Q: What surface does this minibinder cover on its target, S-adenosylmethionine:tRNA ribosyltransferase-isomerase?

Target: MKLEELRFDRPPSLQATRPPEDRGLERDQVRLLISSPRGHEHASFRDLPKFLPQGTLLVVNRSATLPASLPARSDAGEFVLNLSTRLGNGIWIVEPRWSADRPGPLPLRPGETLEVAGLSARLIARYPGLHRLWLAAVDGDAEAAMGAKGSPIRYKYVEPPYPALDAYQTLFSAIPGSAEMPSAGRPFTTRGIRELFARGIRIADIVLHTGVSSLEVEAEEVERQPMYPEPYAVPPTTARAINAARTKGRPVVAVGTTVVKALESAWDGETVQPRAGFTRLLVHPGRPIRTVDGLLTGFHDPEASHLAMLYALADPDLIRGAYAEGTRAGYLWHEFGDSHLILRNGE

Starting binder: MKKYKKITLENLKKLKEMFKKLKKDGASSEEIYKKLKEYLKKLVKVEIEKNKDDGVYLFILYLDDDFYIILLEVINKELYFFGPEDIFR

Backbone model:
């Protein structure tokens, strides 16, 4: 797959700059585009139960968002350090930025000691092949520092007043660990869940702790893009539910690209396995998706790896048509934007 | 159905012992890298990612049940292990 296949024009006006709640809406009053072999349909997210096939199993991500953007200082001055991914033993993958609005690179060096939200951190090395990212040893309790001095990771399209951490959580948020919200779950409400259950829709969960996922694909061939590891777990109960649904011919729909990544990482060639570990999986058209029949997600930026996953799930012409329709109809992008339900009819 | 490999955990323990001995014997970081690479490639599928300018090697191990990362920091001769146990603490 060539990188240019992930390019398209999105007007800057289609970026959701604020939560729906700050636009006079409830979380579930965002729009829903439904894409299937029958074409594209426009709805409200509140209508989701009407568009899910009978007996559908939804799979959600239970990761909770960390306030992972920390004030930092080096000999070269003050900046922002985003703590992307906890590897363990005090080692993190981190992204230094001039500010939330201004990415790096910064003039930092391997071995340099940083002050990060009152902690000491040592830069080990730039992450191989992803030179905007660093491996760092953080001395002390990074989660406590986040609680005291951290902010949600945000990007330049978010306008003030800046949302608090609660705006970056979903109904499913239970296990802290994500640098960025698994935002496909953001529009779900308790009333919506009750309606789904009343219609015989079932829900299972995974955990995938997402890092900074705004990195563009830079490799000319998408399959060659370096990927950093993200922690994930598929519980035994979820693996059994998915495998049972597949055996019975019942649809499995992922809520978020993070769920697709977790389930495909746990696929052993025949079934979904209960697994925990790290994943660097890039889902693209050259690797068939085995675990899900549909995806509920947002709208993804040009050249994002998430977009390559969409092309692996459904016909590229359907996805291109969906993005053209979403643009024409004024759908909003990003974590506070509108939703996209993609249903693949099995061949 | 595949199960956990106990031999995998034993091999990681042996790797840690080999690293400690090499470090105490004054082995260079390049020598340590070669020894770790030779050992790991005989046992499992391994991908190696490196940043030579910054002095780091990542050994990505594909084991039957789990995915592991070993980080070798060249400058300080430090070895870090990351597995499923370290993720959800």
């Amino acid at each position: 797959m060539k990188l240019e296949e992930l390019r398209f024009d999105r007007p800057p006006s289609l970026q959701a700059t604020r939560p729906p709640e700050d636009r006079g809406l409830e979380r579930d009053q965002v729009r829903l585009l439904i894409s299937s072999p029958r074409g594209h349909e426009h709805a409200s997210f509140r209508d989701l139960p009407k568009f899910l096939p009978q007996g559908t199993l939804l799979v959600v991500n239970r990761s909770a968002t960390l306030p992972a953007s920390l004030p930092a200082r080096s000999d070269a001055g003050e900046f922002v350090l985003n703590l992307s991914t906890r590897l363990g033993n005090g080692i993190w993958i981190v992204e230094p930025r001039w500010s939330a609005d201004r990415p790096g690179p910064l003039p930092l060096r391997p071995g340099e000691t940083l002050e990060v939200a009152g902690l000491s951190a040592r830069l080990i090395a730039r992450y191989p092949g992803l030179h905007r990212l660093w491996l760092a040893a953080v001395d002390g309790d990074a989660e406590a520092a986040m609680g005291a001095k951290g902010s949600p990771i945000r990007y330049k399209y978010v306008e003030p007043p800046y949302p608090a951490l609660d705006a970056y959580q979903t109904l499913f948020s239970a296990i802290p660990g994500s640098a960025e919200m698994p935002s496909a779950g953001r529009p779900f409400t308790t009333r919506g869940i009750r309606e789904l259950f009343a219609r015989g829709i079932r829900i299972a969960d995974i955990v995938l702790h997402t890092g900074v996922s705004s990195l563009e694909v830079e490799a000319e061939e998408v399959e060659r893009q370096p990927m950093y590891p993200e922690p994930y777990a598929v519980p035994p109960t979820t693996a059994r539910a998915i495998n049972a649904a597949r055996t019975k011919g019942r649809p499995v729909v992922a809520v978020g690209t993070t769920v697709v990544k977790a389930l495909e990482s746990a696929w052993d060639g025949e079934t979904v396995q209960p697994r925990a570990g790290f994943t660097r999986l890039l889902v693209h058209p050259g690797r068939p998706i085995r675990t899900v029949d549909g995806l509920l997600t947002g709208f993804h930026d040009p050249e994002a790896s998430h977009l390559a996953m969409l092309y692996a799930l459904a016909d590229p012409d359907l996805i291109r048509g969906a993005y053209a329709e979403g643009t024409r109809a004024g759908y909003l992008w990003h974590e506070f934007g509108d939703s996209h339900l993609i249903l693949r009819n099995g061949e | 159905m595949k199960k956990y490999k106990k031999i995998t955990l034993e091999n990681l323990k042996k790797l840690k012992e080999m690293f400690k001995k090499l470090k105490k014997d004054g082995a260079s970081s390049e020598e340590i890298y070669k020894k770790l690479k030779e050992y790991l490639k005989k046992l499992v599928k391994v991908e190696i990612e490196k940043n030579k300018d910054d002095g780091v090697y990542l050994f990505i191990l594909y084991l039957d049940d789990d995915f592991y990362i070993i980080l070798l920091e060249v400058i300080n001769k430090e070895l870090y292990f990351f597995g499923p146990e370290d993720i959800f603490r």

A: The binder lays its strands and a short helix over hydrophobic target residues, including I91, I124, P128, P229 and F278, with arginines R122, R126 and R280 nearby. All structures and outcomes here are computed, and none comes from an experiment. Each round is compared with the reference, the best design so far.

Q: What happens with E73→W and F82→N?

A: Predicted binding is weaker, and the variant has no reliable pose. In the reference, binder E73 forms a salt bridge with target R122, while F82 rests on target L87, G88, I91 and F278. Losing either the charge or the ring could be responsible.

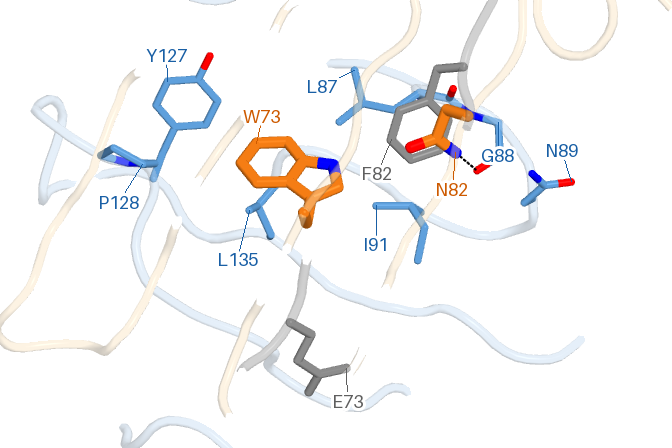
E73→W and F82→N near target L87, I91 and L135, with old side chains gray, new ones orange and target residues blue. Dashes in these pictures mark polar contacts in a single prediction; some don't hold up in repeat predictions, and the text doesn't count them.

Q: And I60→F with I87→V?

A: Computed binding goes up sharply, making this the reference. On binder strand 2, F60 keeps the contact with target R280 and adds P229, plausibly because a flat ring suits both arginine and proline. In the short helix, V87 retains target P231, G277 and F278 and adds Y232, while binder F88 reaches target I175. Neither mutation can be credited alone.

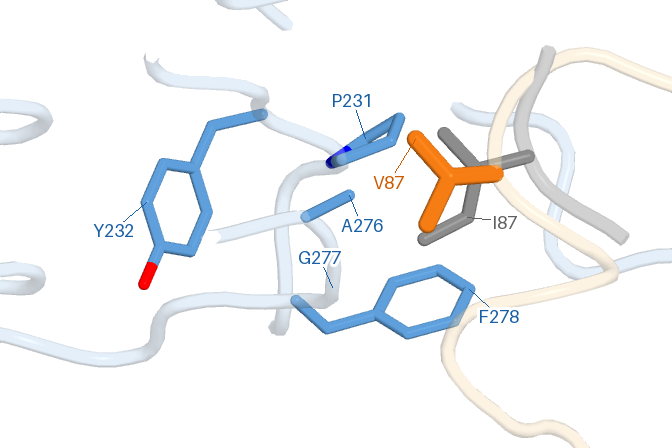
I87→V beside target P231, Y232, G277 and F278.

Q: How about N51→E, L71→K, E73→K and F88→A?

A: The calculation strongly disfavors them and cannot place the binder with confidence. Alanine removes the ring that binder F88 sets against target I175, V207, H209, Y232 and A233, and K73 would put a positive charge by target R122. Binder N51's hydrogen bond to the target R126 backbone is also at risk.

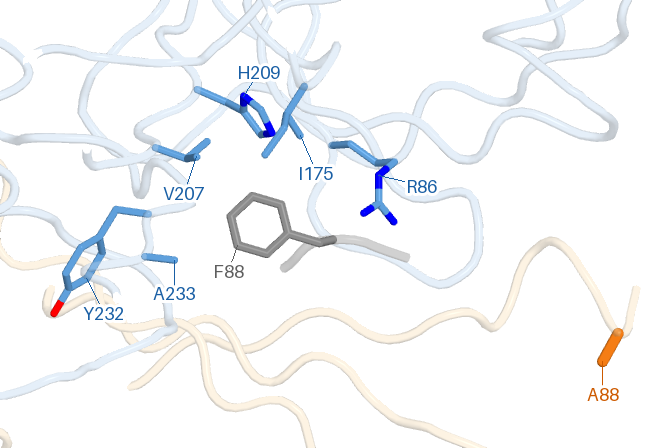
F88→A, overlaid on the reference pose, among target I175, V207, H209, Y232 and A233.

Q: What do E49→M, F67→V, E73→W and P84→W do?

A: Predicted affinity decreases greatly. The new side chains do find partners, such as target Y127 for M49 and target L135 for W73. But the salt bridges from those positions to target R280 and R122 disappear, and binder residue 67 leaves target F278. The new packing apparently fails to compensate.

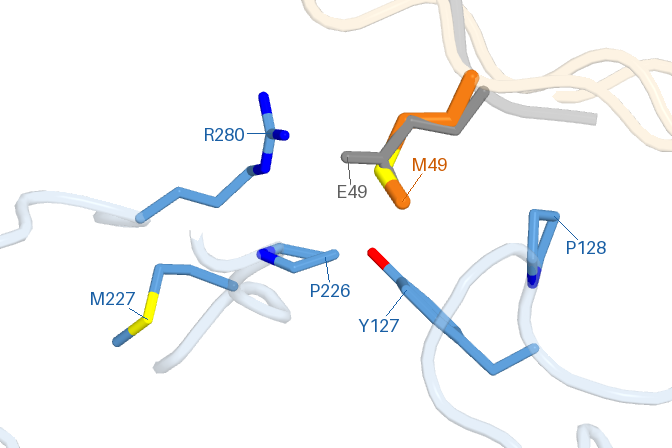
E49→M near target Y127, P128 and R280.

Q: Suppose the mutations are F60→E, D64→E, F82→Y and P84→Q?

A: Predicted binding is much weaker, with no dependable pose. Binder F60 gives up its ring against target P229 and R280, and position 82 brings a hydroxyl to a largely nonpolar patch. Polar groups are costly to bury, which may contribute.

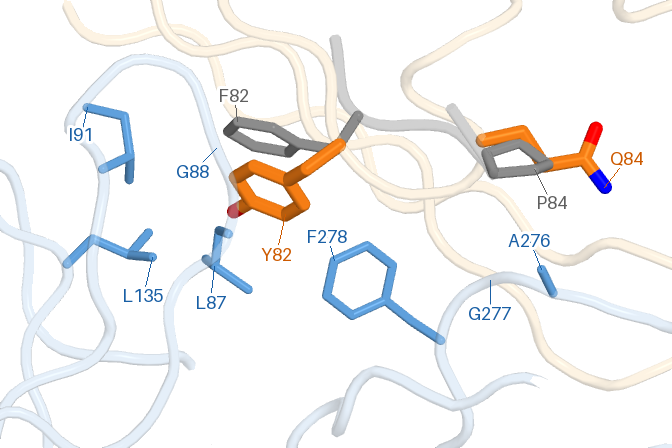
F82→Y and P84→Q near target L87, I91, A276 and F278.

Q: What comes of D54→N, L58→A, F81→K and P84→W?

A: Computed binding drops steeply, and the new contacts are uncertain. In the reference, binder loop residue D54 pairs with target R126, and L58 lies against target Y127, P128 and L135. Asparagine lacks the charge for the former role, and alanine probably lacks the reach for the latter.

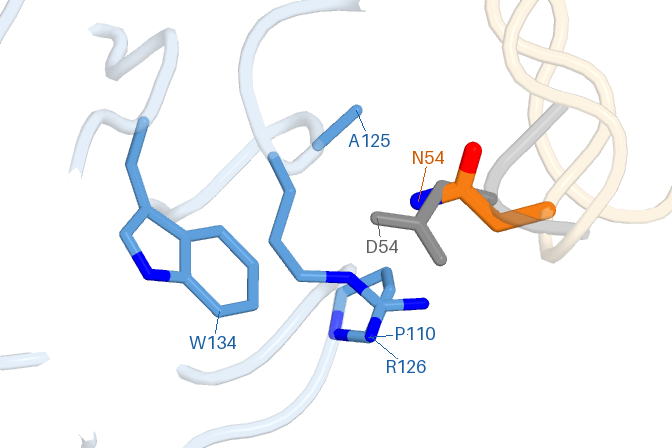
D54→N, superimposed on the reference pose, near target P110, A125 and R126.

Q: And D53→W by itself?

A: It is heavily disfavored by the calculation. Binder D53 only grazes target R126, and tryptophan makes no lasting contact, so the contacts don't explain a loss this large.

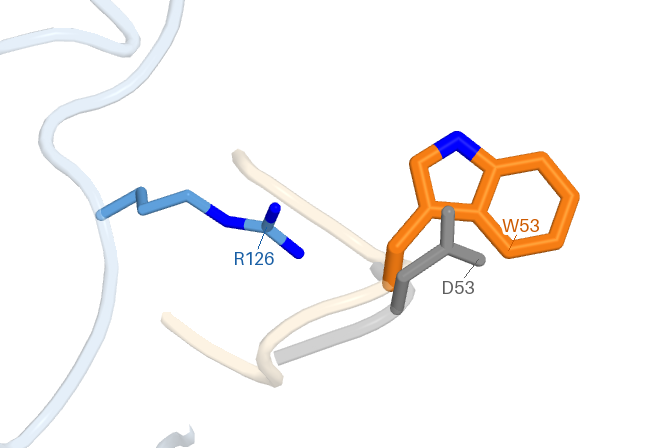
D53→W beside target R126.

Q: How do N51→S, D54→Q, P84→Y and F88→T fare?

A: Predicted affinity falls a long way, and no clear pose emerges. Binder N51 and D54 both hydrogen-bond to the target R126 backbone in the reference, and changing their lengths may spoil that fit. Threonine also offers far less nonpolar surface than binder F88.

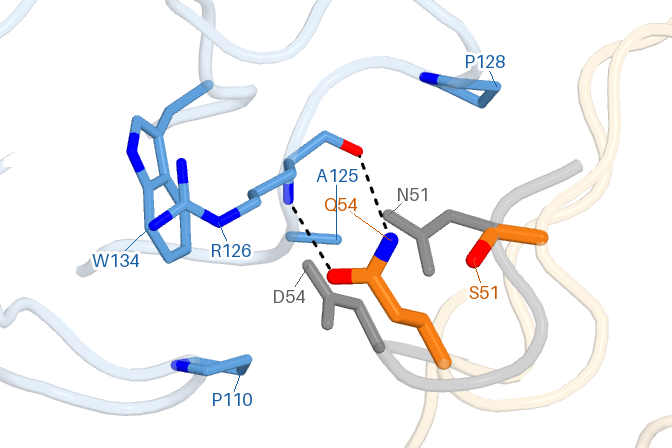
N51→S and D54→Q around target A125, R126 and P128.

Q: What about E49→L, E73→D and R89→N?

A: Computed binding goes down. Binder L49 touches target Y127 and P128 but cannot form the salt bridge to R280, and the binder's end residue loses a backbone hydrogen bond to target R86. Binder D73 preserves the pairing with target R122, so the other mutations are likelier causes.

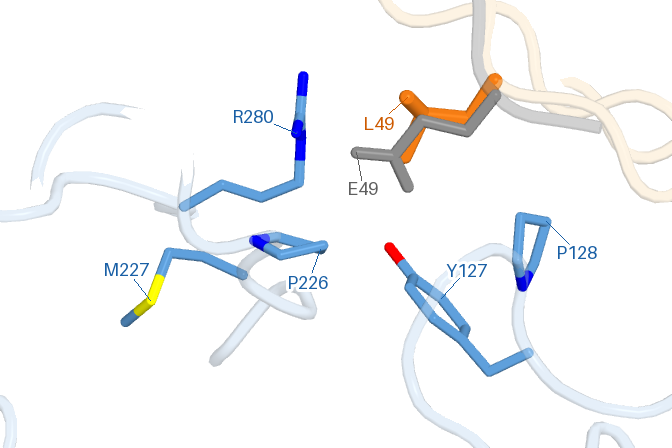
E49→L near target Y127, P128 and R280.

Q: And D66→N by itself?

A: Predicted binding is stronger, and the mutation joins the reference. On binder strand 3, aspartate has no stable target partner, whereas asparagine hydrogen-bonds to the backbone of target A276. An amide can donate a hydrogen bond where a carboxylate cannot, which probably explains the gain.

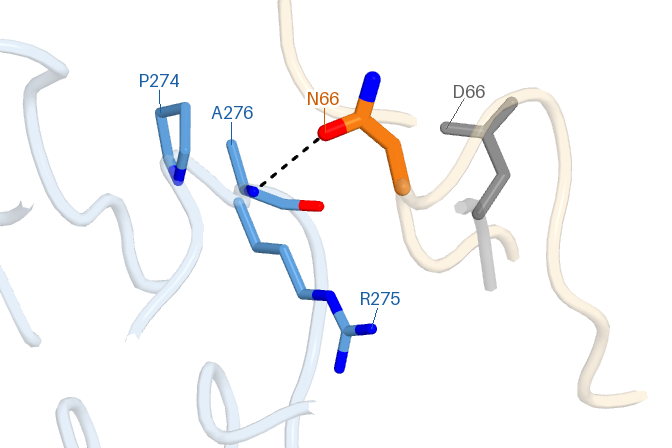
D66→N alongside target P274, R275 and A276.

Q: What follows from D54→W, N66→L, N76→R and F81→Y?

A: There is a large decrease in predicted affinity, and the placement is unreliable. Leucine cannot make binder N66's side-chain hydrogen bond, tryptophan cannot replace D54's salt bridge to target R126, and binder R76 might be repelled by target R122.

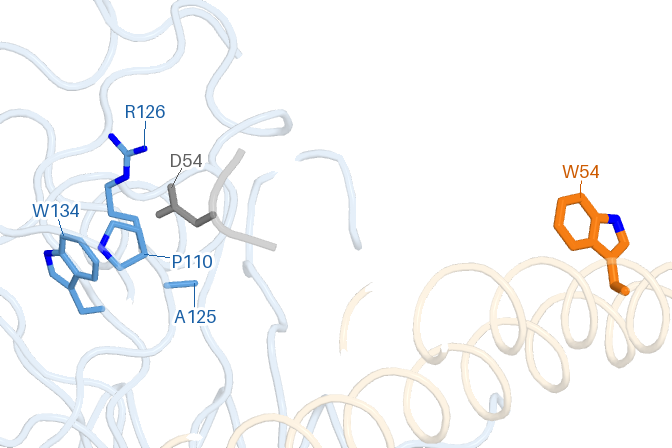
D54→W, laid over the reference pose, near target P110, A125 and R126.

Q: How does P84→H compare?

A: The calculation disfavors it. Both residues touch target A276, but neighboring contacts shift: binder F88 trades target I175 for Y232, V87 trades target Y232 for F278, and D86 leaves target G88. Proline's rigidity may help position this short helix.

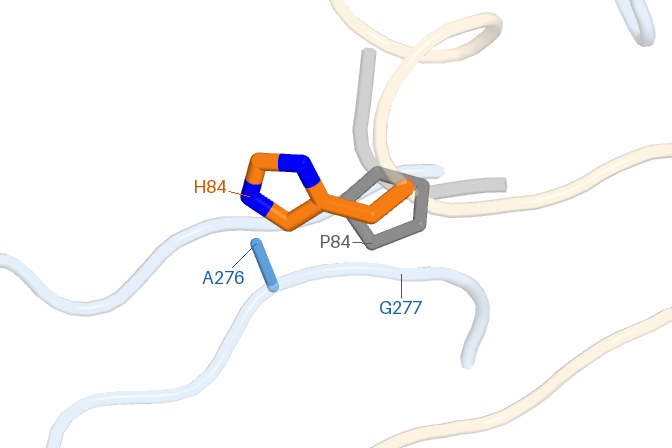
P84→H next to target A276 and G277.

Q: What about a round with L12→V, K50→E, F67→D and E73→D?

A: Predicted affinity increases, and all are carried forward. Binder F67 lies against target Y232, G277 and F278. Aspartate there keeps the backbone hydrogen bond with target A276, adds one with F278, hydrogen-bonds to Y232 and forms a salt bridge with R275. That network may outweigh the salt bridge to target R122 that binder D73 loses here, though no mutation is isolated. Binder positions 12 and 50 have little or no target contact.

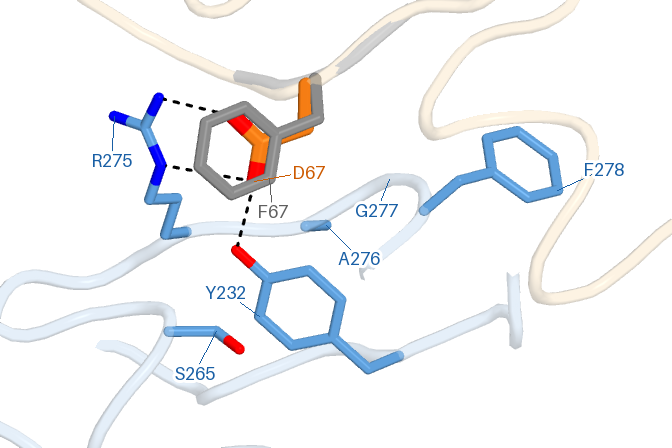
F67→D among target Y232, R275, A276 and F278.

Q: What is the effect of Y62→E, D65→G and F81→V?

A: Computed binding goes up, so this becomes the reference. On binder strand 2, residue 62 exchanges a hydrogen bond to target R280 for packing and a salt bridge with R275. Charge pairing is a plausible cause, although binder G65 and V81, both only brushing the target, could contribute.

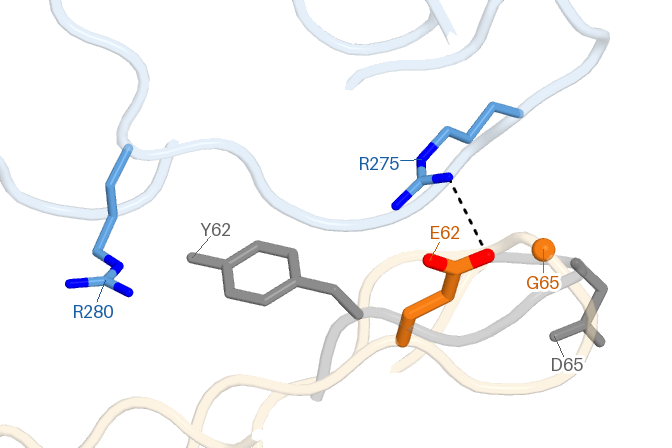
Y62→E and D65→G with target R275 and R280.

Q: And E50→D, G65→A and D67→Y?

A: Predicted binding weakens, so the reference stays. Binder Y67 hydrogen-bonds to target R275 and the S265 backbone, but loses aspartate's salt bridge and its hydrogen bonds to target Y232 and F278. This suggests that a small acid fits here better than a ring, with the caveat that other residues change too.

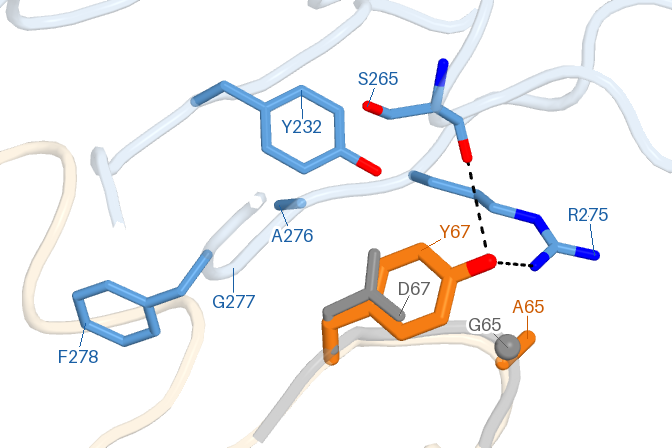
D67→Y and G65→A near target Y232, S265, R275 and F278.

Q: Which design is best overall?

A: It carries L12→V, K50→E, I60→F, Y62→E, D65→G, D66→N, F67→D, E73→D, F81→V and I87→V. Its predicted binding is far stronger than the starting binder's, and its interface is modelled with confidence.

Sequence: MKKYKKITLENVKKLKEMFKKLKKDGASSEEIYKKLKEYLKKLVKVEIEENKDDGVYLFFLELDGNDYIILLDVINKELYVFGPEDVFR

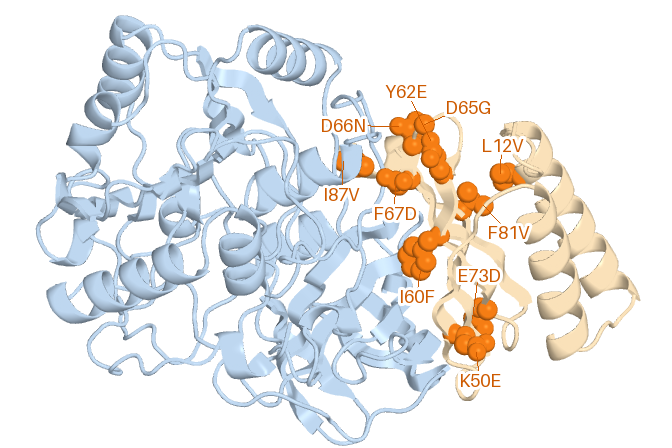
The whole complex, with the target pale blue, the binder pale orange and side chains that differ from the start as orange spheres.

Q: So what does this target want from a binder?

A: The predictions favor hydrophobic packing accompanied by acids that meet the target's arginines. Binder E47 and E49 pair with target R280, D54 with target R126, and E62 and D67 with target R275. Asparagines at binder positions 51 and 66 supply hydrogen bonds to the target backbone.

For packing, the favored design has phenylalanine at binder position 60 against target P229 and R280, at 82 against target L87, I91 and F278, and at 88 against target I175 and A233. Binder L58, I69 and V87 add aliphatic contacts.

The calculation disfavors combinations that strip those rings or neutralize binder E49 or D54, though their individual costs are unresolved. It also argues against assuming that bulk helps: tryptophan at binder position 53 and histidine at 84 each lower predicted affinity on their own, so aspartate and proline are preferred there.